A methionine near the end of a helix stands out among the many polar side chains of this site on a DUF1090 family protein from Pseudomonas. The binder facing it is an antibody Fv. All structures and binding outcomes here are predictions from modeled complexes, not measurements.

Target sequence: MKRTALFFAAAVLASPAFAADDLCTVKMQQLDDNTNAMETLGSPLKEQVEEHKMMAEKARSAGNSEDCATHATKALELLMKTDSQVN

Starting Fv: VH: DVQLQESGPGLVKPSQSLSLTCSVTGYSITGGAYWSWIRQFPGNKLEWMGYISFKGETAFNPSLKSRFSITRDTSKNQFFLKLNSVTTEDTATYYCTRMHIIMGAMDFWGQGTSVTVSS VL: DIQLTQTTSSLSASLGDRVTISCRASQDIKYRLNWYQQKPDGTVKLLIYYAFTLQSGVPSRFTASGSGRDYSLAISNLEQEDIATYFCQQFNSLPLTFGGGTKLEIK

Predicted structure:
């Protein structure tokens, strides 16, 4: 999919694909570190964060590291926007 | 617009106690963060001393051997350090910080206050 | 305790250069590493948190990389304002620990 297109278009330029793999891993780990914060969110923010996390996991399973990193980053941005309290 | 400001004596005699105050503006200390004390020795080495959480729970660096405590006054939006039985090895610049839970990082630092332990 | 080693304690470079500052942990810290800048006047600010994420307001010429035990901060297109000491810090386990710092000077 996108990974195949990146390989085809820029096989020598593996930096973006490698960077996206690392970023996906890190952002997903950061979400996992903060499960308690996600569980305490109110609606509709909780559903938005959960949707982005689910889409990130789906993209990771499909080998689409760029979409994984994008959705995981969005989930984290939403999580940090609450006041943001992690009580 | 979160700001932290350290205050307290700049000179303390050996064997006495060091007390410092961190005054926080722009964010409640009960508002979902950890509040830390960091010190920097001559020669630039940084040492995390401990934190107090937004719920009042504490954790301390074992290197301080029970000499160290952190307390807070939520009505004044302040937290405090107390370091007992100081020696010249406790001479340092002391910083207070906010540790953002989700970042896992100290995203706001005070200006630092210099403390000298000397006779 | 997890020790962080910044083997280069002082670094001298020219305006416009790219420099890399290394930080090695005594064990795997699983990306739980932050970078701070301390200006000569003693003020400290967060540059990068959780291995790679740039703090708001930090120029994009600051970047980071690494995994496991080995992490790096890169500063491209050096500017005069980059004169500072740079510290890595881990939060994988307590006590929180800092690297020894790398002082950057610009000739």
């Amino acid at each position: 999919m996108k990974r195949t297109a990146l390989f085809f278009a820029a096989a020598v330029l593996a930096s973006p694909a490698f960077a996206a793999d690392d970023l996906c891993t890190v952002k997903m780990q950061q979400l996992d570190d903060n499960t308690n914060a996600m569980e305490t969110l109110g609606s509709p923010l909780k559903e938005q964060v959960e949707e982005h996390k689910m889409m990130a996991e789906k993209a990771r399973s499909a080998g689409n590291s760029e979409d994984c990193a994008t959705h995981a980053t969005k989930a984290l941005e939403l999580l940090m926007k609450t006041d943001s309290q992690v009580n | 617009d979160v700001q932290l400001q350290e205050s307290g004596p700049g000179l303390v005699k050996p064997s006495q106690s060091l007390s410092l105050t961190c005054s926080v503006t722009g964010y409640s200390i009960t508002g979902g963060a950890y509040w830390s004390w960091i010190r920097q020795f001559p020669g630039n080495k940084l040492e995390w001393m401990g934190y107090i959480s937004f719920k009042g729970e504490t954790a301390f660096n074992p290197s301080l051997k029970s000499r160290f405590s952190i307390t807070r006054d939520t009505s004044k939006n302040q937290f405090f350090l107390k370091l007992n039985s100081v020696t010249t090895e406790d001479t340092a610049t002391y910083y207070c910080t906010r540790m953002h839970i989700i970042m896992g990082a100290m995203d706001f630092w005070g200006q630092g206050t210099s403390v000298t332990v000397s006779s | 305790d997890i020790q962080l080693t910044q083997t280069t304690s002082s670094l001298s470079a020219s305006l416009g250069d790219r420099v890399t500052i290394s930080c090695r942990a005594s064990q795997d810290i699983k990306y739980r590493l932050n970078w701070y800048q301390q200006k000569p006047d003693g003020t400290v600010k967060l540059l990068i948190y959780y291995a790679f994420t740039l703090q708001s307001g930090v120029p994009s010429r600051f970047t980071a990389s690494g995994s496991g035990r080995d992490y790096s901060l890169a500063i491209s297109n050096l500017e005069q304002e980059d004169i500072a000491t740079y510290f890595c810090q881990q939060f994988n386990s307590l006590p929180l620990t800092f690297g020894g710092g790398t002082k950057l000077e610009i000739k």

The prefixes H: and L: mark the binder's heavy and light chains, and unprefixed residues belong to the target. Numbering is sequential along each chain.

At the start, H:Ile102 in CDR-H3 rests against Asn34, Leu79 and Met80 while its backbone hydrogen-bonds to Gln30. L:Tyr50 lies across Val26, Gln29, Gln30 and Asp33. Each variant is made from, and compared with, the best design so far, called the baseline.

## Three smaller side chains

Is the variant with H:F54V, H:I102A and L:Y49V predicted to outperform the baseline? No, it falls far short, with no reliable pose. H:Ile102 and L:Tyr49 both cover Met80 in the baseline, so shrinking them together probably strips away hydrophobic packing. H:Phe54 has no steady contact to lose.

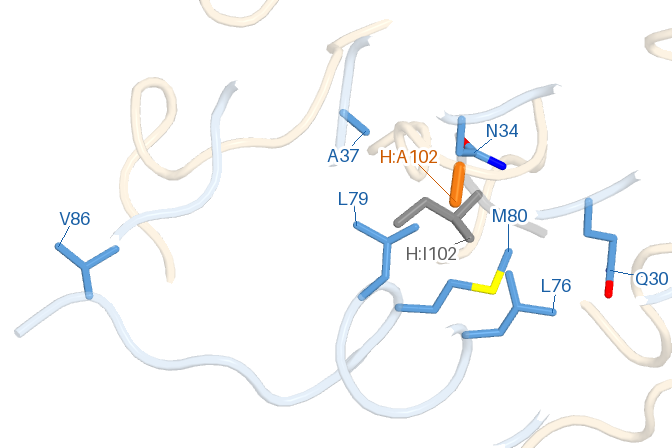
H:I102A, with the old side chain gray, the new one orange, and target residues including Leu79 and Met80 blue. Dashes in these pictures mark polar contacts in a single prediction; some don't hold up in repeat predictions, and the text doesn't count them.

## Serine, valine and glutamine

Might H:F54S, H:I102V and L:Y50Q be expected to weaken binding? Yes, greatly, and no convincing complex emerges. L:Tyr50 combines broad packing with hydrogen bonds to Gln29 and Asp33. Glutamine can hydrogen-bond but lacks the ring, a plausible cost that cannot be separated from the other mutations.

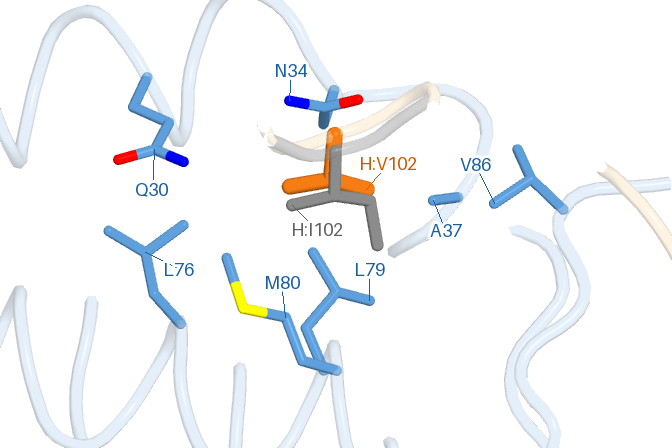
H:I102V overlaid on the baseline pose, near Asn34, Leu79 and Met80.

## Proline in CDR-L1

What do H:I101M and L:Y31P do to binding? Predicted binding becomes much weaker, and the pose uncertain. H:Ile101 only grazes Asn34, whereas L:Tyr31 leans on Thr25 and Val26. Proline removes that aromatic surface and may also distort the loop.

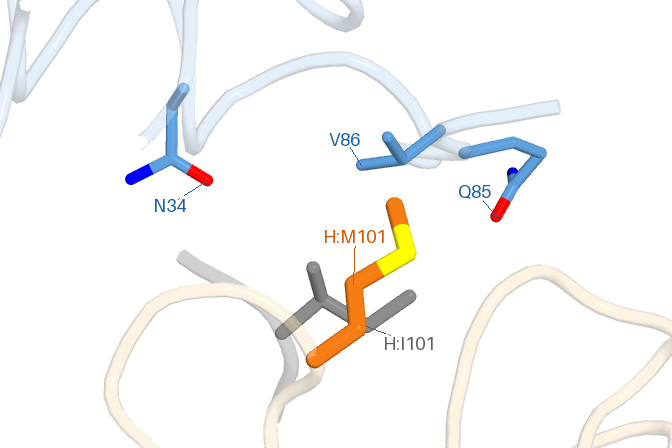
H:I101M overlaid on the baseline pose, near Asn34, Gln85 and Val86.

## Two hydroxyls in CDR-L2

Do H:M103I, L:Y50F and L:T53R bring a gain in affinity? No, predicted affinity drops sharply, leaving no dependable pose. Phenylalanine lacks the hydrogen-bonding hydroxyl of L:Tyr50, and arginine may repel Lys27, to which L:Thr53 hydrogen-bonds. The original H:Met103 only brushes Gln30 and Met80.

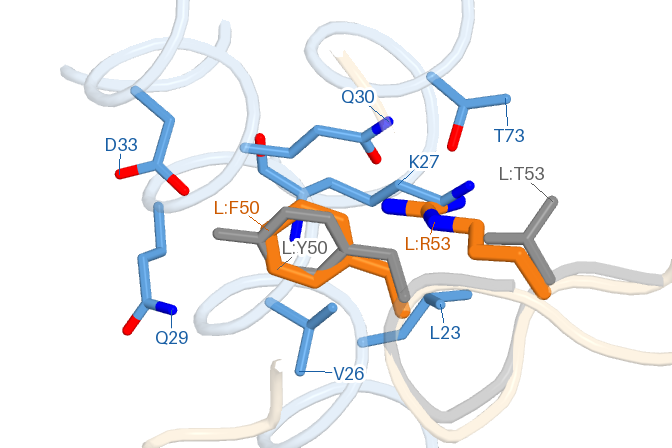
L:Y50F and L:T53R overlaid on the baseline pose, near Lys27, Gln29 and Asp33.

## Threonine and lysine

Should the H:I101T, L:R32K variant outperform the baseline? No, it is predicted to do far worse and cannot be placed reliably. L:Arg32 forms a salt bridge with Asp33, and lysine keeps the charge with different geometry. That change, or threonine near Asn34, could be responsible.

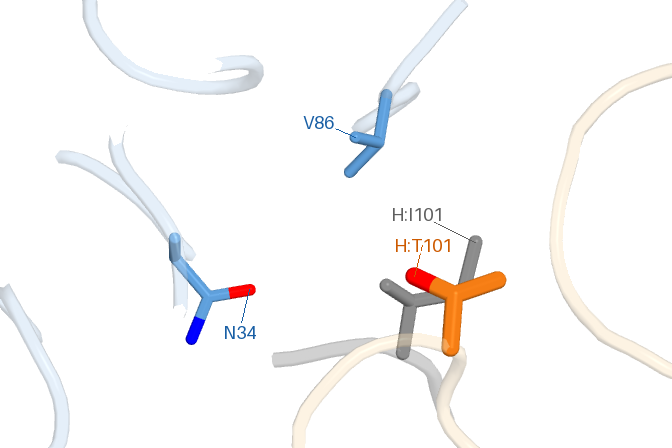
H:I101T overlaid on the baseline pose, near Asn34 and Val86.

## A charge reversal

Might H:I101H, H:I102V and L:K30D make a poorer binder? Yes, much poorer binding is expected, with no clear pose. L:Lys30 bonds to Gln29 through its backbone, which aspartate could also do. The reversed charge or the reshaped CDR-H3 beside Asn34 may matter, but the contacts do not settle it.

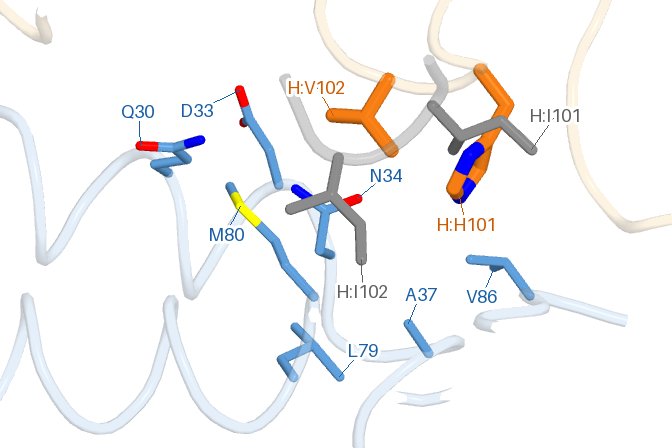
H:I102V and H:I101H overlaid on the baseline pose, near Asn34 and Met80.

## Arginine and tyrosine

What consequence do H:G32R and H:F54Y have? Predicted binding becomes stronger, and this variant is the new baseline. Where glycine skims Val86, H:Arg32 reaches lightly to Ala37, Thr40 and Asp83, perhaps helped by the aspartate's opposite charge. H:Tyr54, like the phenylalanine before it, makes no steady contact, and neither mutation is tested alone.

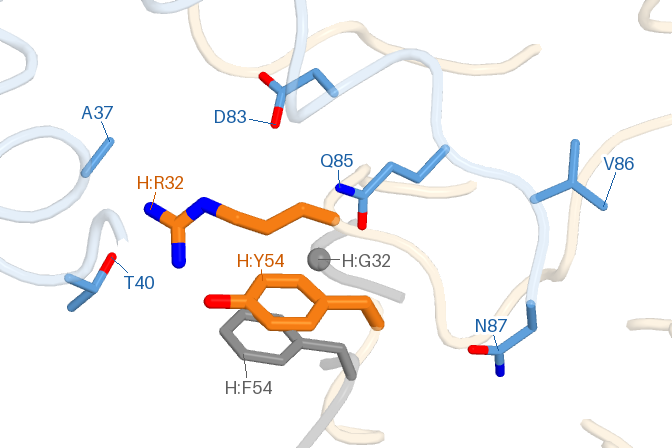
H:G32R and H:F54Y with Ala37, Thr40, Asp83 and Val86.

## Trading rings and charges

Are H:R32F, L:Y31R and L:T53S a gain for affinity? No, computed affinity falls steeply, and the pose is unresolved. The variant gives up both the positive charge near Asp83 and the ring on Val26, either of which could hurt. Serine could in principle still bond to Lys27.

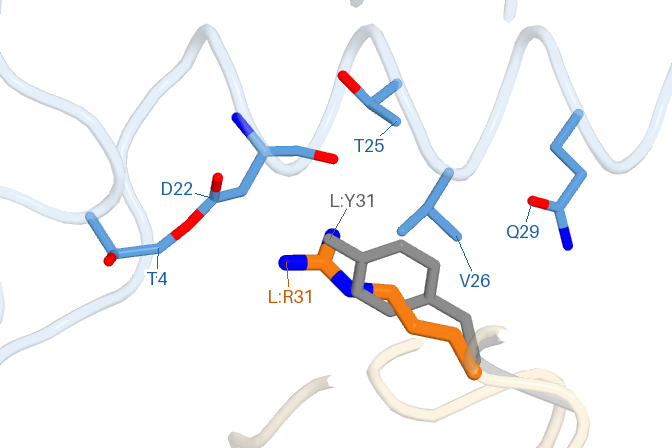
L:Y31R overlaid on the baseline pose, near Thr25, Val26 and Gln29.

## Both CDR1 loops

Does the variant with H:G26I, H:Y27R and L:Y31I beat the baseline? No, its predicted binding is far weaker. H:Tyr27 lies against Ser84 and Gln85, while neither new heavy-chain residue holds a contact. L:Ile31 meets Val26 and Gln29, but the binder shifts, losing hydrogen bonds to Gln29 and Lys27.

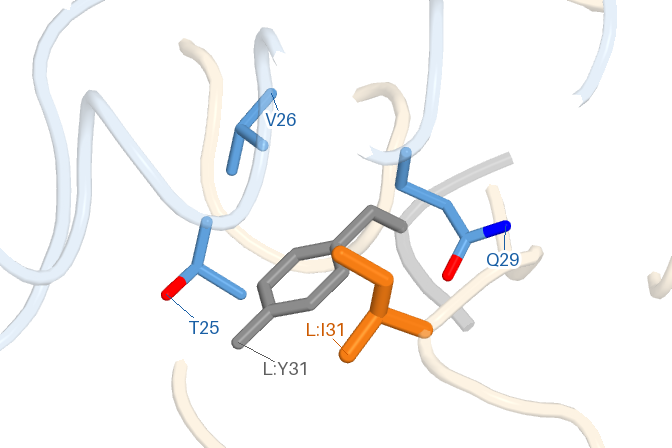
L:Y31I with Thr25, Val26 and Gln29.

## Both CDR3 loops

Might H:M99R, H:I102V and L:L94K be expected to weaken binding? No, this variant should bind better, and it becomes the baseline. H:Val102 keeps isoleucine's contacts and adds a backbone hydrogen bond to Asn34, although the light chain loses its bonds to Gln29 and some packing on Asp33.

Neither new basic residue touches the target steadily, but longer-range attraction is possible. H:I102V also appears in two earlier, much poorer variants, so valine is no guarantee of improvement.

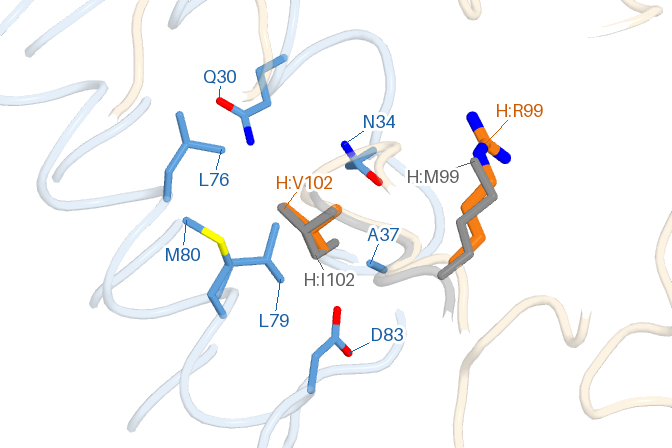
H:I102V and H:M99R with Gln30, Asn34, Met80 and Asp83.

## Glutamine, valine and leucine

What effect do H:I101Q, L:A51V and L:F52L have? Modeled binding strengthens, and all three join the baseline. L:Leu52 keeps phenylalanine's contacts with Asp22 and Val26 and adds Leu23, suggesting a better hydrophobic fit. H:Gln101 grazes Asn34 and Ala37, while L:Val51 has no steady contact. Elsewhere, H:Arg32 gains a hydrogen bond to Thr40 and L:Tyr31 settles against Gln29, so the credit may be shared.

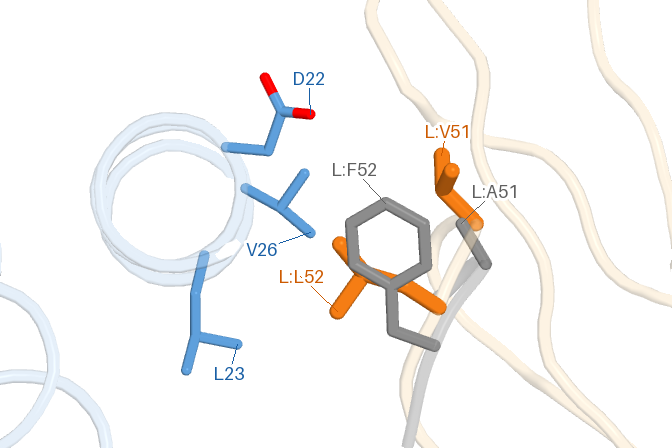
L:F52L and L:A51V with Asp22, Leu23 and Val26.

## Neighbors in CDR-L2

Do L:L52D and L:T53V raise affinity? No, they greatly reduce predicted affinity. The pose shifts, with L:Asp52 leaving the Leu23 and Val26 patch to touch Phe18, pair with Lys27 and bond to Gln30. Valine cannot make threonine's hydrogen bond to Lys27, and heavy-chain bonds to Thr40 and Gln30 also vanish. The new salt bridge apparently cannot repay those losses.

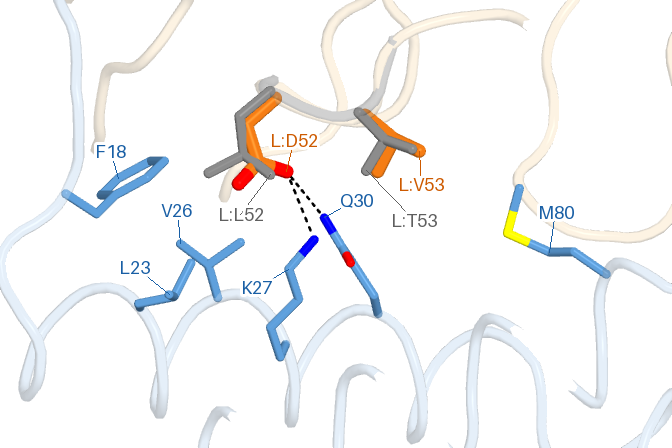
L:L52D and L:T53V near Phe18, Lys27 and Gln30, with the baseline overlaid on the variant's pose.

## Aliphatic residues in CDR-H1

Does the H:Y27L, H:G31V variant outperform the baseline? No, they are predicted to perform alike, so the baseline stays. H:Leu27 only just reaches Ser84, but H:Val31 now packs there, perhaps making up for the missing tyrosine.

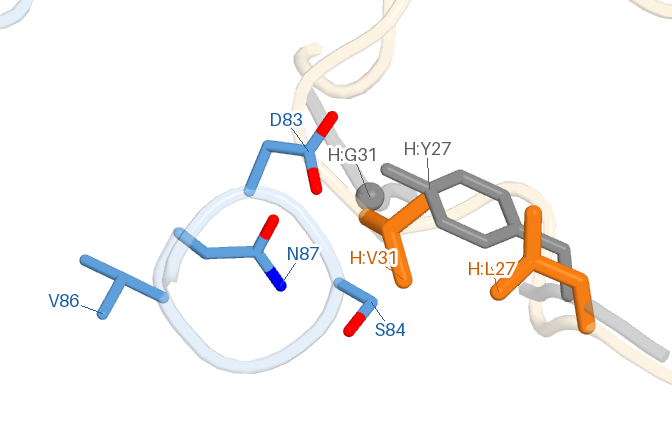
H:Y27L and H:G31V with Asp83, Ser84 and Val86.

## Alanine and lysine

Might H:V102A with L:R32K bind more poorly? Yes, poorer binding is expected. H:Ala102 retains both backbone hydrogen bonds and the Met80 contact but no longer packs against Asn34 or Leu79. L:Lys32 preserves the Asp33 salt bridge, which points toward lost packing as the cause, though both variants carrying L:R32K fare worse.

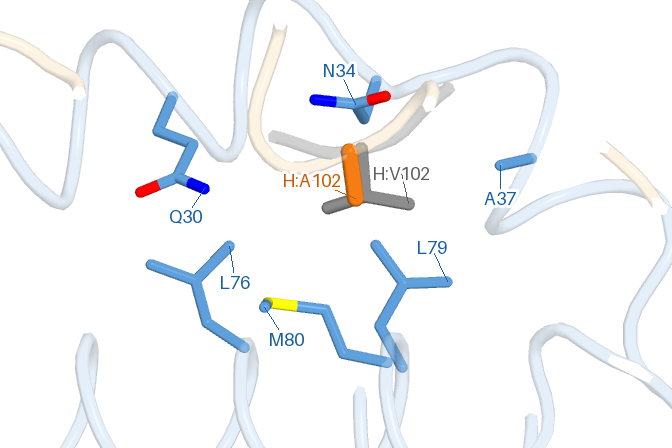
H:V102A with Gln30, Asn34, Leu79 and Met80.

## Serine, methionine and isoleucine

What follows from H:G31S, L:Y50M and L:T53I? Predicted binding becomes far weaker, and the binder moves. L:Met50 rests on Gln29 and Gln30, and L:Ile53 on Lys27, but these positions lose their hydrogen bonds to Asp33 and Lys27. Nonpolar contact seems a poor substitute on this polar stretch. H:Ser31 merely brushes Asn87.

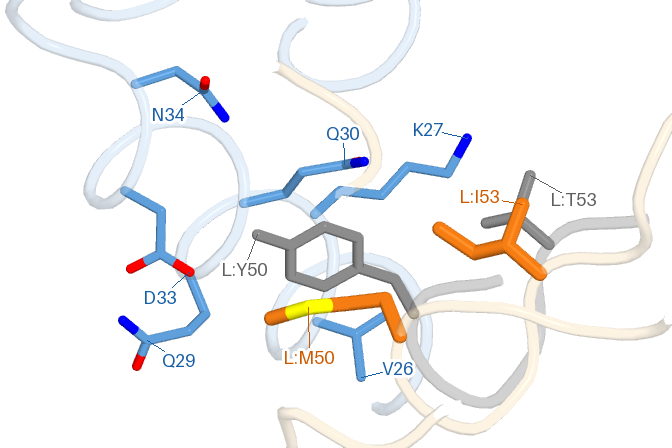
L:Y50M and L:T53I with Lys27, Gln29, Gln30 and Asp33.

## In and beside CDR-L2

Are L:Y49G, L:Y50H and L:L52V gain-of-affinity mutations? No, together they sharply lower predicted affinity. Glycine gives up Met80, valine loses Asp22, and histidine bonds to Gln29 and Gln30 instead of Asp33. The shifted pose creates some CDR-H3 contacts but breaks both backbone hydrogen bonds of H:Val102, apparently a bad trade.

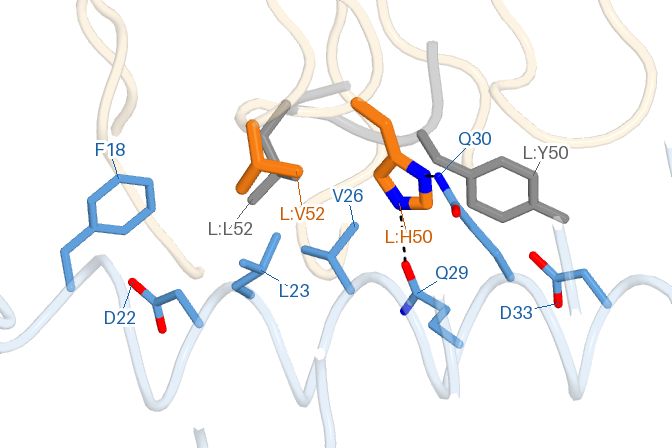
L:Y50H and L:L52V with Leu23, Val26, Gln29, Gln30 and Asp33.

## What the target wants

The best design is the variant that adds H:I101Q, L:A51V and L:F52L to the earlier H:G32R, H:F54Y, H:M99R, H:I102V and L:L94K. It is predicted to bind far better than the starting Fv, with a confidently modeled interface.

Final Fv: VH: DVQLQESGPGLVKPSQSLSLTCSVTGYSITGRAYWSWIRQFPGNKLEWMGYISYKGETAFNPSLKSRFSITRDTSKNQFFLKLNSVTTEDTATYYCTRRHQVMGAMDFWGQGTSVTVSS VL: DIQLTQTTSSLSASLGDRVTISCRASQDIKYRLNWYQQKPDGTVKLLIYYVLTLQSGVPSRFTASGSGRDYSLAISNLEQEDIATYFCQQFNSKPLTFGGGTKLEIK

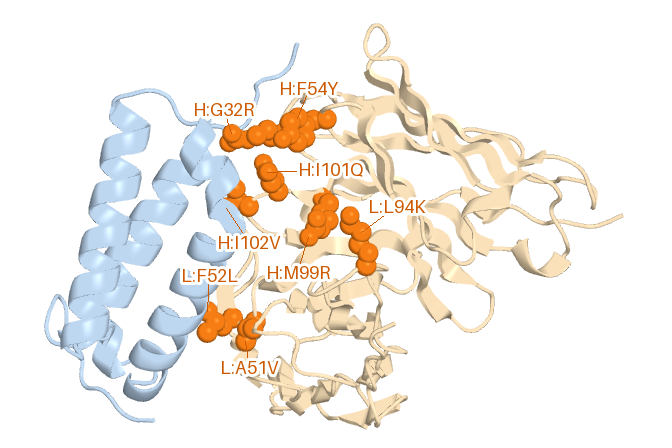
The final complex, with the target pale blue, the binder pale orange and side chains that differ from the start as orange spheres.

On the heavy chain, the predictions favor a branched hydrophobic residue such as H:Val102 against Leu79 and Met80, with its backbone bonded to Gln30 and Asn34. H:Met103 and L:Tyr49 complete the cover over Met80. Polar partners suit the neighboring surface, with H:Arg32 bonding to Thr40 and Thr82 and H:His100 to Asp83, while packing on Ser84 can apparently come from more than one position.

On the light chain, they favor L:Tyr31 and L:Leu52 around Val26, the charge of L:Arg32 and the hydroxyl-bearing ring of L:Tyr50 at Asp33, and the small, polar L:Thr53 at Lys27.

Because every variant combines mutations, these preferences are inferences. They argue against trimming the side chains around Met80, putting charge against Val26, or trading the hydrogen bonds to Asp33 and Lys27 for packing alone.